# Fitting a helical minibinder to an SRPBCC family protein

The site posed a problem of mixed chemistry: a target helix exposed leucines, which suit a nonpolar partner, among arginines, lysines and other polar groups that are costly to bury unpaired. The target was an SRPBCC family protein from Paracoccaceae, and the binder was a 69-residue miniprotein. All structures and binding outcomes here were computed from modeled complexes, not measured.

Target sequence: MRFSAREDIEAPIDYVYGKITDFGGFERSAMRRGIDVERKDSLAGVEVGANWHVGFKFRGKSRAADLTLQKVDHPNGIDIGFTSGGVEGSTNIELVPLSPARTRLIIRLDMAPRTLAARLLLQSLKLAKNNLTQKFKTRIADFAEDIETSYTGV

Starting binder: NEEKAEAIIEKFVELVEKFNELDEEEKEKNGKKFLKLARDIYRYIKKNLPSEYLGGLEDILERLEEKFE

Predicted structure:
């Protein structure tokens, strides 16, 4: 099961990279939304092996995920792997410089089941795929706009 | 008895996979019947399965009820 989005951002690639790797900012934002996030590593920077345990609600049920930063390609992107119950997945964020002040952000989310229960859950998500796809794209568009506004509105 | 319930869930997952591959016209045509099947399966197995399957089945029911009820 796959989701993707693309956004062009009026900001330099290094600025956009700094925003996508601002994990402290993501952690604070998650806490304001009532998402329980715990950073499990003691790494100081943006390094492979950074990992989180995340507690959240999805479709009215409490769920948990373990996230790990698996690839860092400064300033071009990152890969994050995750597991949630029997679901295994990854997120790839790729940055492409269109010009010195313009960056294309491409994000891909992939999920696969490892258990029969996860097959059942992912099929429930496929029943709502059009709605979930729209929510995903809207959230990425909002994130891209926030980056652009923070750069240009300074 | 647990093995029988898991075999039923596996067959049901295959049916959900096939339903999800239908176009929107076919989904609308078959949606209420499929919802009835999902309800019957839920009622039969909720007392016979580990809770790990109930969550996904309840999610399917909620989505089908939202769309076809």
């Amino acid at each position: 099961m796959r989701f993707s989005a693309r956004e062009d951002i009026e900001a330099p690639i290094d600025y956009v990279y700094g925003k996508i790797t601002d994990f402290g900012g993501f952690e604070r934002s998650a806490m304001r939304r009532g998402i329980d996030v715990e950073r499990k590593d003691s790494l100081a920077g943006v390094e492979v092996g950074a990992n989180w345990h995340v507690g959240f609600k999805f479709r009215g049920k409490s769920r948990a995920a373990d996230l790990t930063l698996q690839k860092v390609d400064h300033p071009n992107g990152i890969d994050i792997g995750f597991t949630s119950g029997g679901v295994e997945g990854s997120t790839n964020i790729e940055l492409v410089p269109l010009s010195p002040a313009r960056t294309r952000l491409i994000i891909r989310l992939d999920m696969a089941p490892r258990t029969l229960a996860a097959r059942l859950l992912l099929q429930s998500l496929k029943l709502a795929k059009n709605n979930l796809t729209q929510k995903f794209k809207t959230r990425i568009a909002d994130f891209a706009e926030d980056i652009e506004t923070s750069y240009t509105g300074v | 008895n647990e093995e029988k319930a898991e075999a039923i869930i596996e067959k049901f997952v295959e049916l959900v996979e096939k339903f999800n591959e239908l176009d929107e016209e076919e989904k609308e045509k078959n949606g209420k019947k499929f919802l009835k099947l999902a309800r019957d399966i839920y009622r039969y197995i909720k007392k016979n399965l580990p809770s790990e399957y109930l969550g996904g089945l309840e999610d399917i029911l909620e989505r089908l009820e939202e769309k076809f009820e």

The binder's first and third helices lay against the target helix running from Leu116 to Ala128, close to the target's Arg59, Lys61 and Arg63. Each trial changed the best binder so far, called the reference, and was compared with it.

## The polar side of the first helix

Trial 1 was Asn20Ile: predicted binding deteriorated versus the reference. The binder's Asn20 had hydrogen-bonded to target Gln123, including its backbone. Isoleucine still lay against target Lys126 and Leu127 but could not make those bonds. Binder Glu17 gained a hydrogen bond to Gln123 while losing its salt bridge to target Arg119, and packing loosened at binder Phe12 and Val13. A side chain branched so near the backbone may have unsettled the helix's fit.

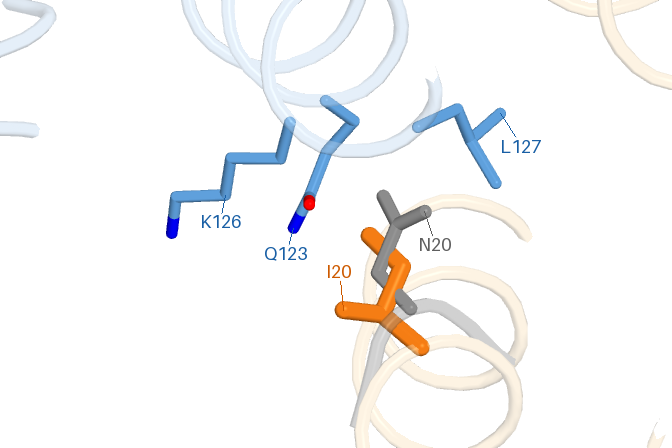
Asn20Ile beside target Gln123, Lys126 and Leu127, with the old side chain gray, the new one orange and target residues blue. Only one of the repeated predictions is pictured each time, with dashes for its possible hydrogen bonds; a bond that most other predictions lack is treated as absent in the text.

In trial 2, the Asn20Phe/Ile60Asp variant was expected to bind far less avidly than the reference, and it had no reliable modeled placement. Ile60, on the binder's third helix, had covered target Leu120, Ser124 and Leu127. Burying a carboxylate there was a plausible cause, although the bulky phenylalanine could also have contributed.

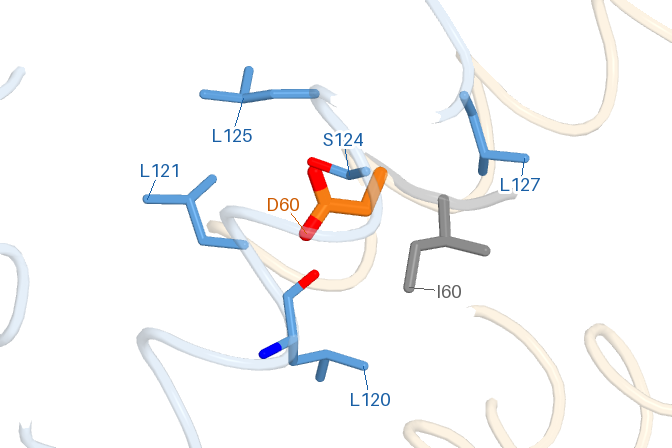
Ile60Asp laid onto the earlier design's pose, with target Leu120, Leu121, Ser124, Leu125 and Leu127.

For trial 3, there was reason to expect that Glu17Asp/Asn48Glu made binding much weaker. The binding arrangement was again uncertain. Shortening Glu17 may have put target Arg119 out of reach, but the effect could not be separated from the new charge at position 48, a second-helix site that had made no lasting target contact.

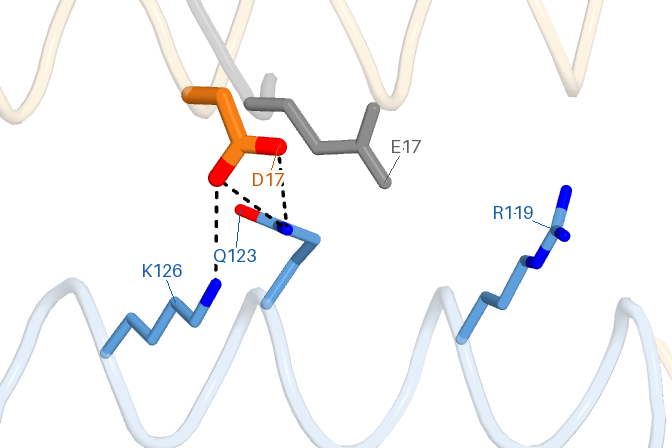
Glu17Asp with target Arg119, Gln123 and Lys126.

Trial 4 put Glu14Phe on the binder, and predicted binding was probably down. The glutamate had only grazed target Arg119, and the phenylalanine found no consistent partner, so the exposed ring seemed to offer nothing in return for the lost charge.

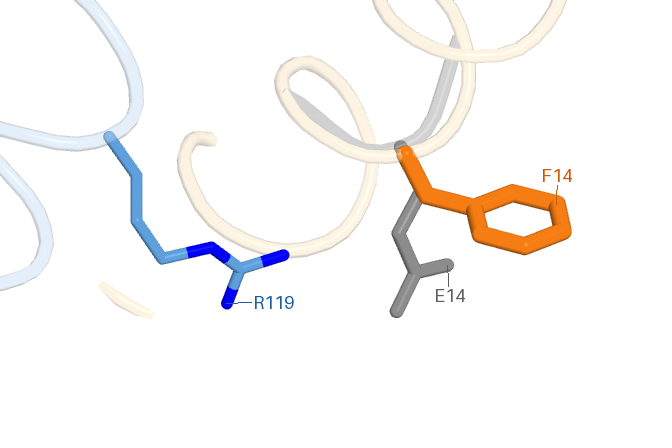
Glu14Phe near target Arg119.

## The loop before the third helix

In trial 5, the binder with Glu52Pro was a stronger predicted hit than the reference. Glu52 had brushed target Ala117, whereas proline made no sustained contact. A backbone hydrogen bond appeared farther along, between binder Asp59 and target Ser124. Proline restricts backbone motion, so it may have helped by steadying the loop and the helix that followed. Glu52Pro was carried forward in the new reference.

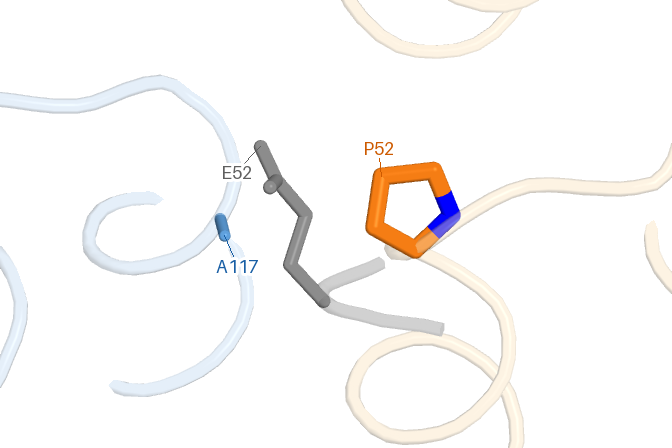
Glu52Pro near target Ala117.

## The packing face of the first helix

Introduced in trial 6, Val13Ile was a predicted setback for binding. Both side chains rested on target Leu116, Arg119 and Leu120, so the contacts did not explain the difference. The space may already have been filled by valine.

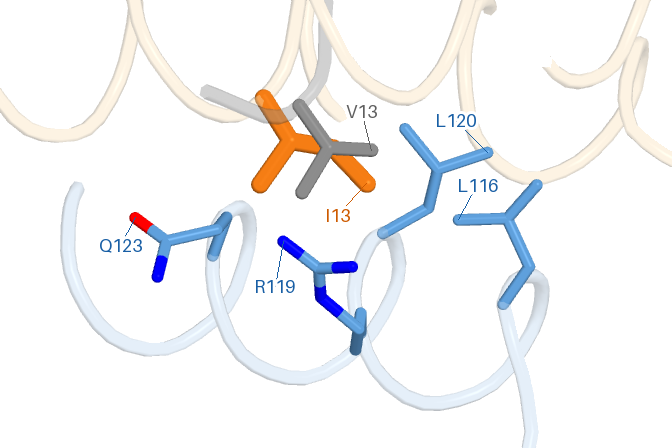
Val13Ile among target Leu116, Arg119, Leu120 and Gln123.

Trial 7 was Val13Ile/Glu17Asp: modeled binding deteriorated versus the reference. Ile13 traded target Leu116 for Gln123, while Asp17 gave up target Arg119 for a salt bridge with Lys126 and a hydrogen bond to Gln123. Binder Phe12 and Phe19 lost their leucine contacts, and Asn20 lost its bond to the Gln123 backbone. The new polar links apparently did not repay these losses.

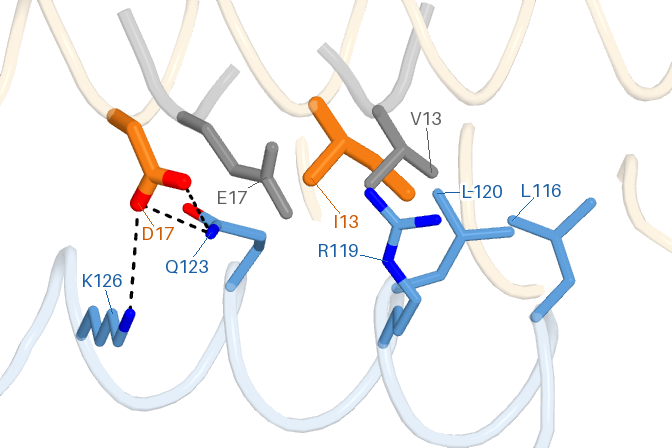
Val13Ile/Glu17Asp with target Leu116, Arg119, Leu120, Gln123 and Lys126.

In trial 8, the Phe12Trp/Glu17Gln variant was expected to bind less avidly than the reference. Despite its size, tryptophan scarcely met target Leu120, which phenylalanine had packed against. Neutral Gln17 stayed beside target Gln123 but could form no salt bridge with Arg119. Either loss could have mattered.

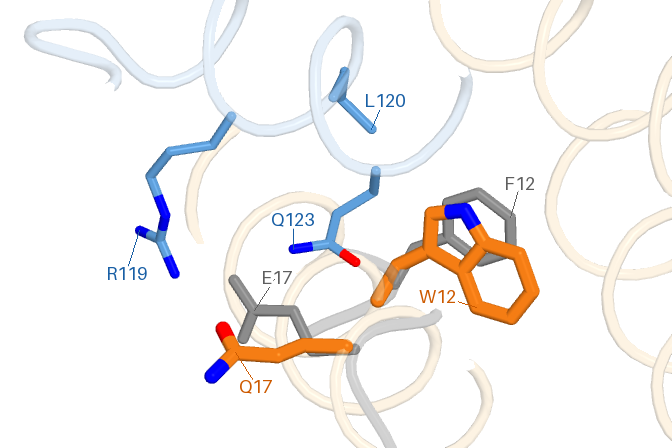
Phe12Trp/Glu17Gln with target Arg119, Leu120 and Gln123.

For trial 9, there was reason to expect that Phe12Val made binding weaker. Valine only skimmed target Leu120, and the bond between binder Asp59 and target Ser124 disappeared, although binder Asn20 picked up contact with target Lys126. With both a larger and a smaller residue making poorer contact, position 12 seemed to depend on shape.

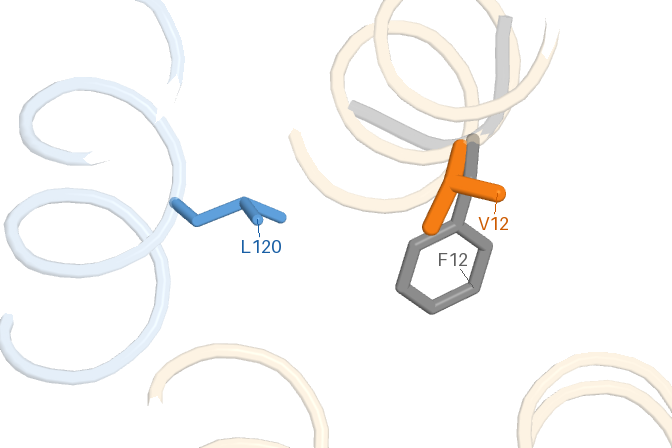
Phe12Val beside target Leu120.

Trial 10 put Glu17Pro/Leu64Glu on the binder, and predicted binding was sharply down, with no dependable model of the complex. Proline within a helix removes a backbone hydrogen bond, and here it also removed the charge facing target Arg119. Glutamate replaced a third-helix leucine that had lain on target Leu127. Either change might have been enough.

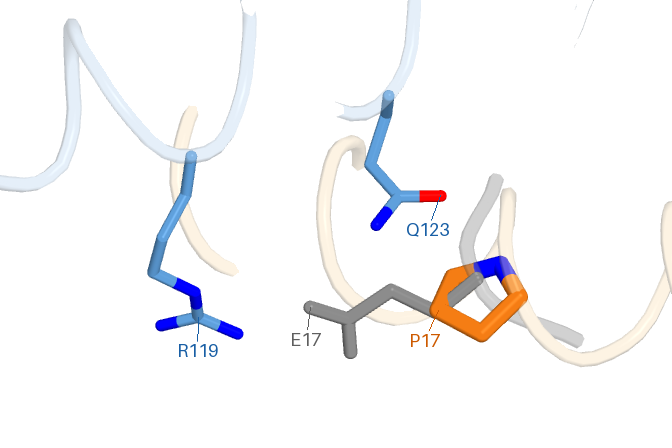
Glu17Pro laid onto the earlier design's pose, with target Arg119 and Gln123.

In trial 11, the binder with Phe19Met was a far weaker predicted hit than the reference. Phe19 had pressed against target Leu127, but methionine held no stable contact. The backbone hydrogen bonds linking binder Asn20 to target Gln123 and binder Asp59 to target Ser124 also vanished. The rigid ring probably braced this end of the interface in a way that a flexible chain could not.

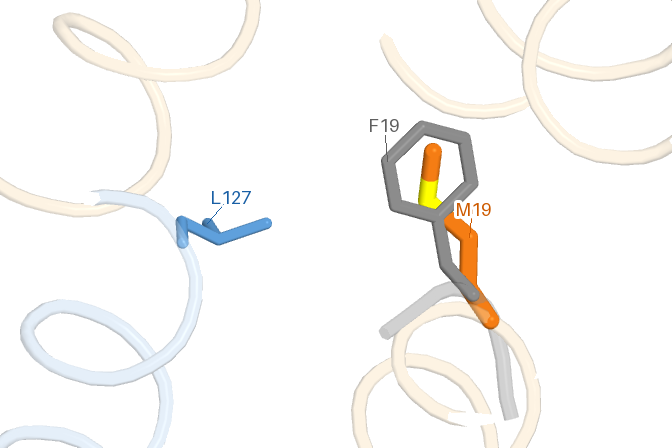
Phe19Met beside target Leu127.

Introduced in trial 12, Ile9Val was a neutral change for predicted binding. Valine still reached target Leu116 and Leu120, which may explain why the smaller residue sufficed. Binder Phe12 slipped off Leu120 and the bond from binder Asp59 to target Ser124 was lost, without evident cost. Ile9 was retained.

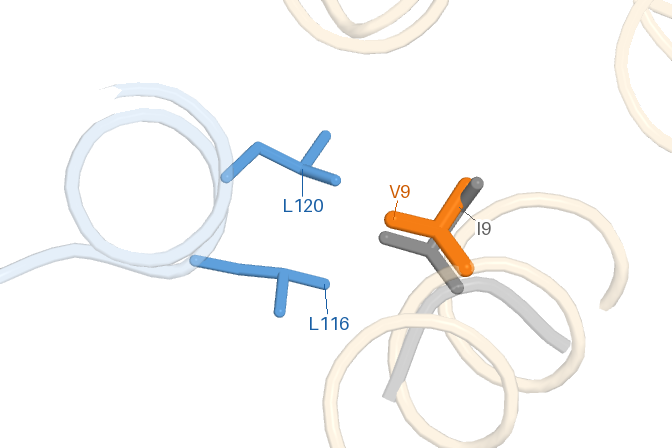
Ile9Val with target Leu116 and Leu120.

Trial 13 was Glu10Leu: computed binding held steady versus the reference. Leucine preserved the packing on target Leu116 but gave up a salt bridge with Arg119, suggesting that this ion pair was dispensable. The Asp59 bond to target Ser124 again dropped out, so its loss alone was a poor guide to outcome. The change was not kept.

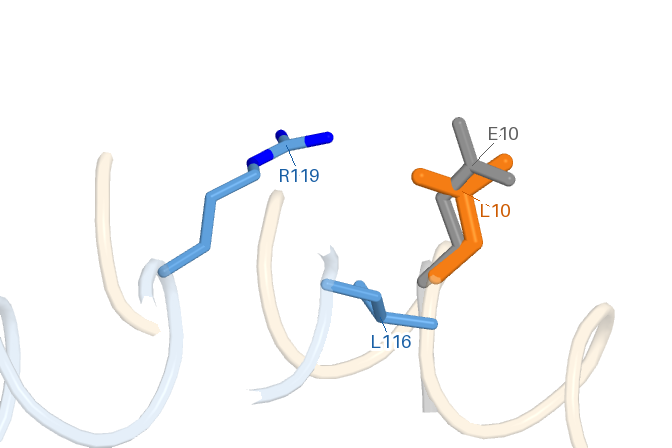
Glu10Leu with target Leu116 and Arg119.

## The third helix and the basic patch

In trial 14, the Asp59Asn variant was expected to bind less avidly than the reference. The binder's aspartate had packed against target Arg59 and formed a salt bridge with it, besides the backbone bond with Ser124. Asparagine made only glancing contact with target Arg59, Leu121 and Ser124. Because the two residues are nearly the same size, the missing charge was the likeliest cause.

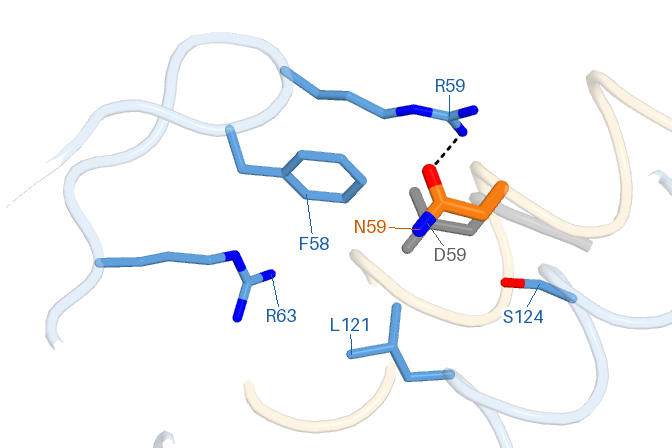
Binder Asp59Asn with target Phe58, Arg59, Arg63, Leu121 and Ser124.

For trial 15, there was reason to expect that Gly55Tyr made binding neither stronger nor weaker. Glycine had hardly reached target Lys61, while tyrosine lay against both Lys61 and target Arg63. Among other shifts, binder Leu57 gained contact with target Leu120 as binder Tyr53 lost it. The added surface at the rim brought no net benefit, and Gly55 stayed.

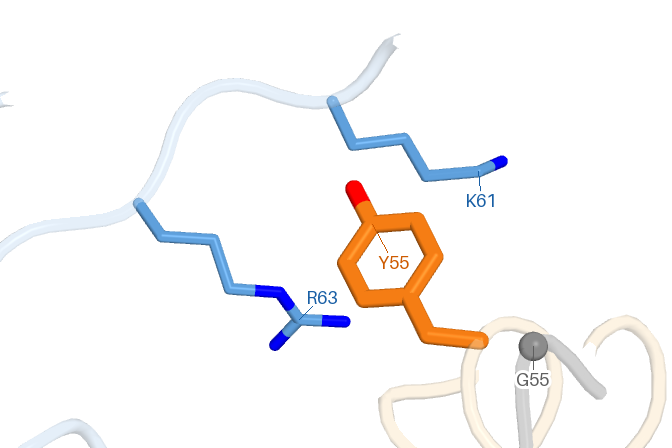
Gly55Tyr with target Lys61 and Arg63.

Trial 16 put Asn20Leu/Arg63Val on the binder, and predicted binding was up by a wide margin. The binder's Arg63 had held a positive charge close to target Arg59. Valine removed that likely repulsion and nestled against target Ser124, Leu127 and Ala128. Leu20 surrendered the hydrogen bonds to target Gln123 but packed against Lys126 and Leu127, while binder Val13 and Glu17 took up hydrogen bonding to Gln123. Binder Asp59 gained contact with target Leu121, whereas Val13 left Leu116 and Glu17 left Arg119.

Neither change was tested alone, so the credit belonged to the pair. Leucine suits a helix better than isoleucine, which might explain the contrast with trial 1, but Val63 could equally have masked a cost at position 20. Both changes were kept.

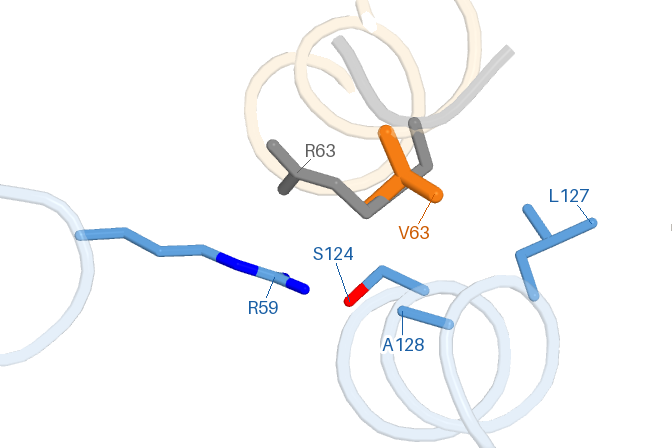
Binder Arg63Val with target Arg59, Ser124, Leu127 and Ala128.

## The whole interface

The best design carried Asn20Leu/Glu52Pro/Arg63Val. It had a confidently modeled interface and was predicted to bind far better than the starting binder.

Final binder: NEEKAEAIIEKFVELVEKFLELDEEEKEKNGKKFLKLARDIYRYIKKNLPSPYLGGLEDILEVLEEKFE

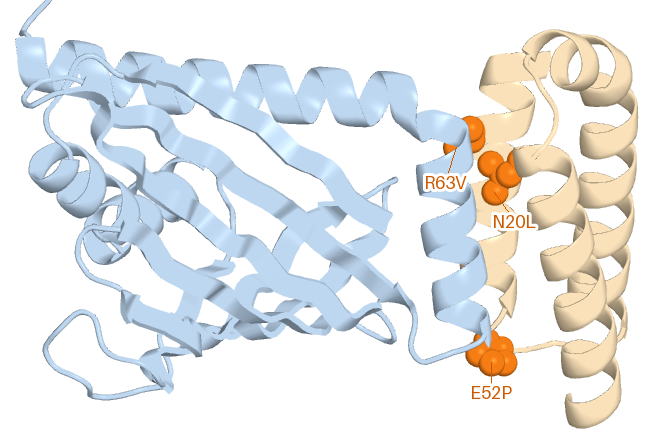
The final complex, with the target pale blue, the binder pale orange and the side chains that differ from the start as orange spheres.

The predictions favored a close nonpolar fit over the target's Leu116, Leu120 and Leu127. On the binder, that meant phenylalanine at 12 and 19, valine at 13, and isoleucine or valine at 9, alongside the retained Tyr53, Ile60 and Leu64. Leu20 and Val63 together extended the cover around target Leu127, and proline suited loop position 52.

Around that core, the predictions favored acidic partners for the target's basic residues: Asp59 facing target Arg59 and Arg63 and, less cleanly isolated, Glu17 within reach of target Arg119 or Lys126. Positions 10 and 55 were more tolerant. Features to avoid were extra bulk at 13, isoleucine at 20 and loss of the ring at 12 or 19. Trials with paired changes also cautioned against carboxylates at 60 or 64, proline within the first helix, and a positive charge beside target Arg59.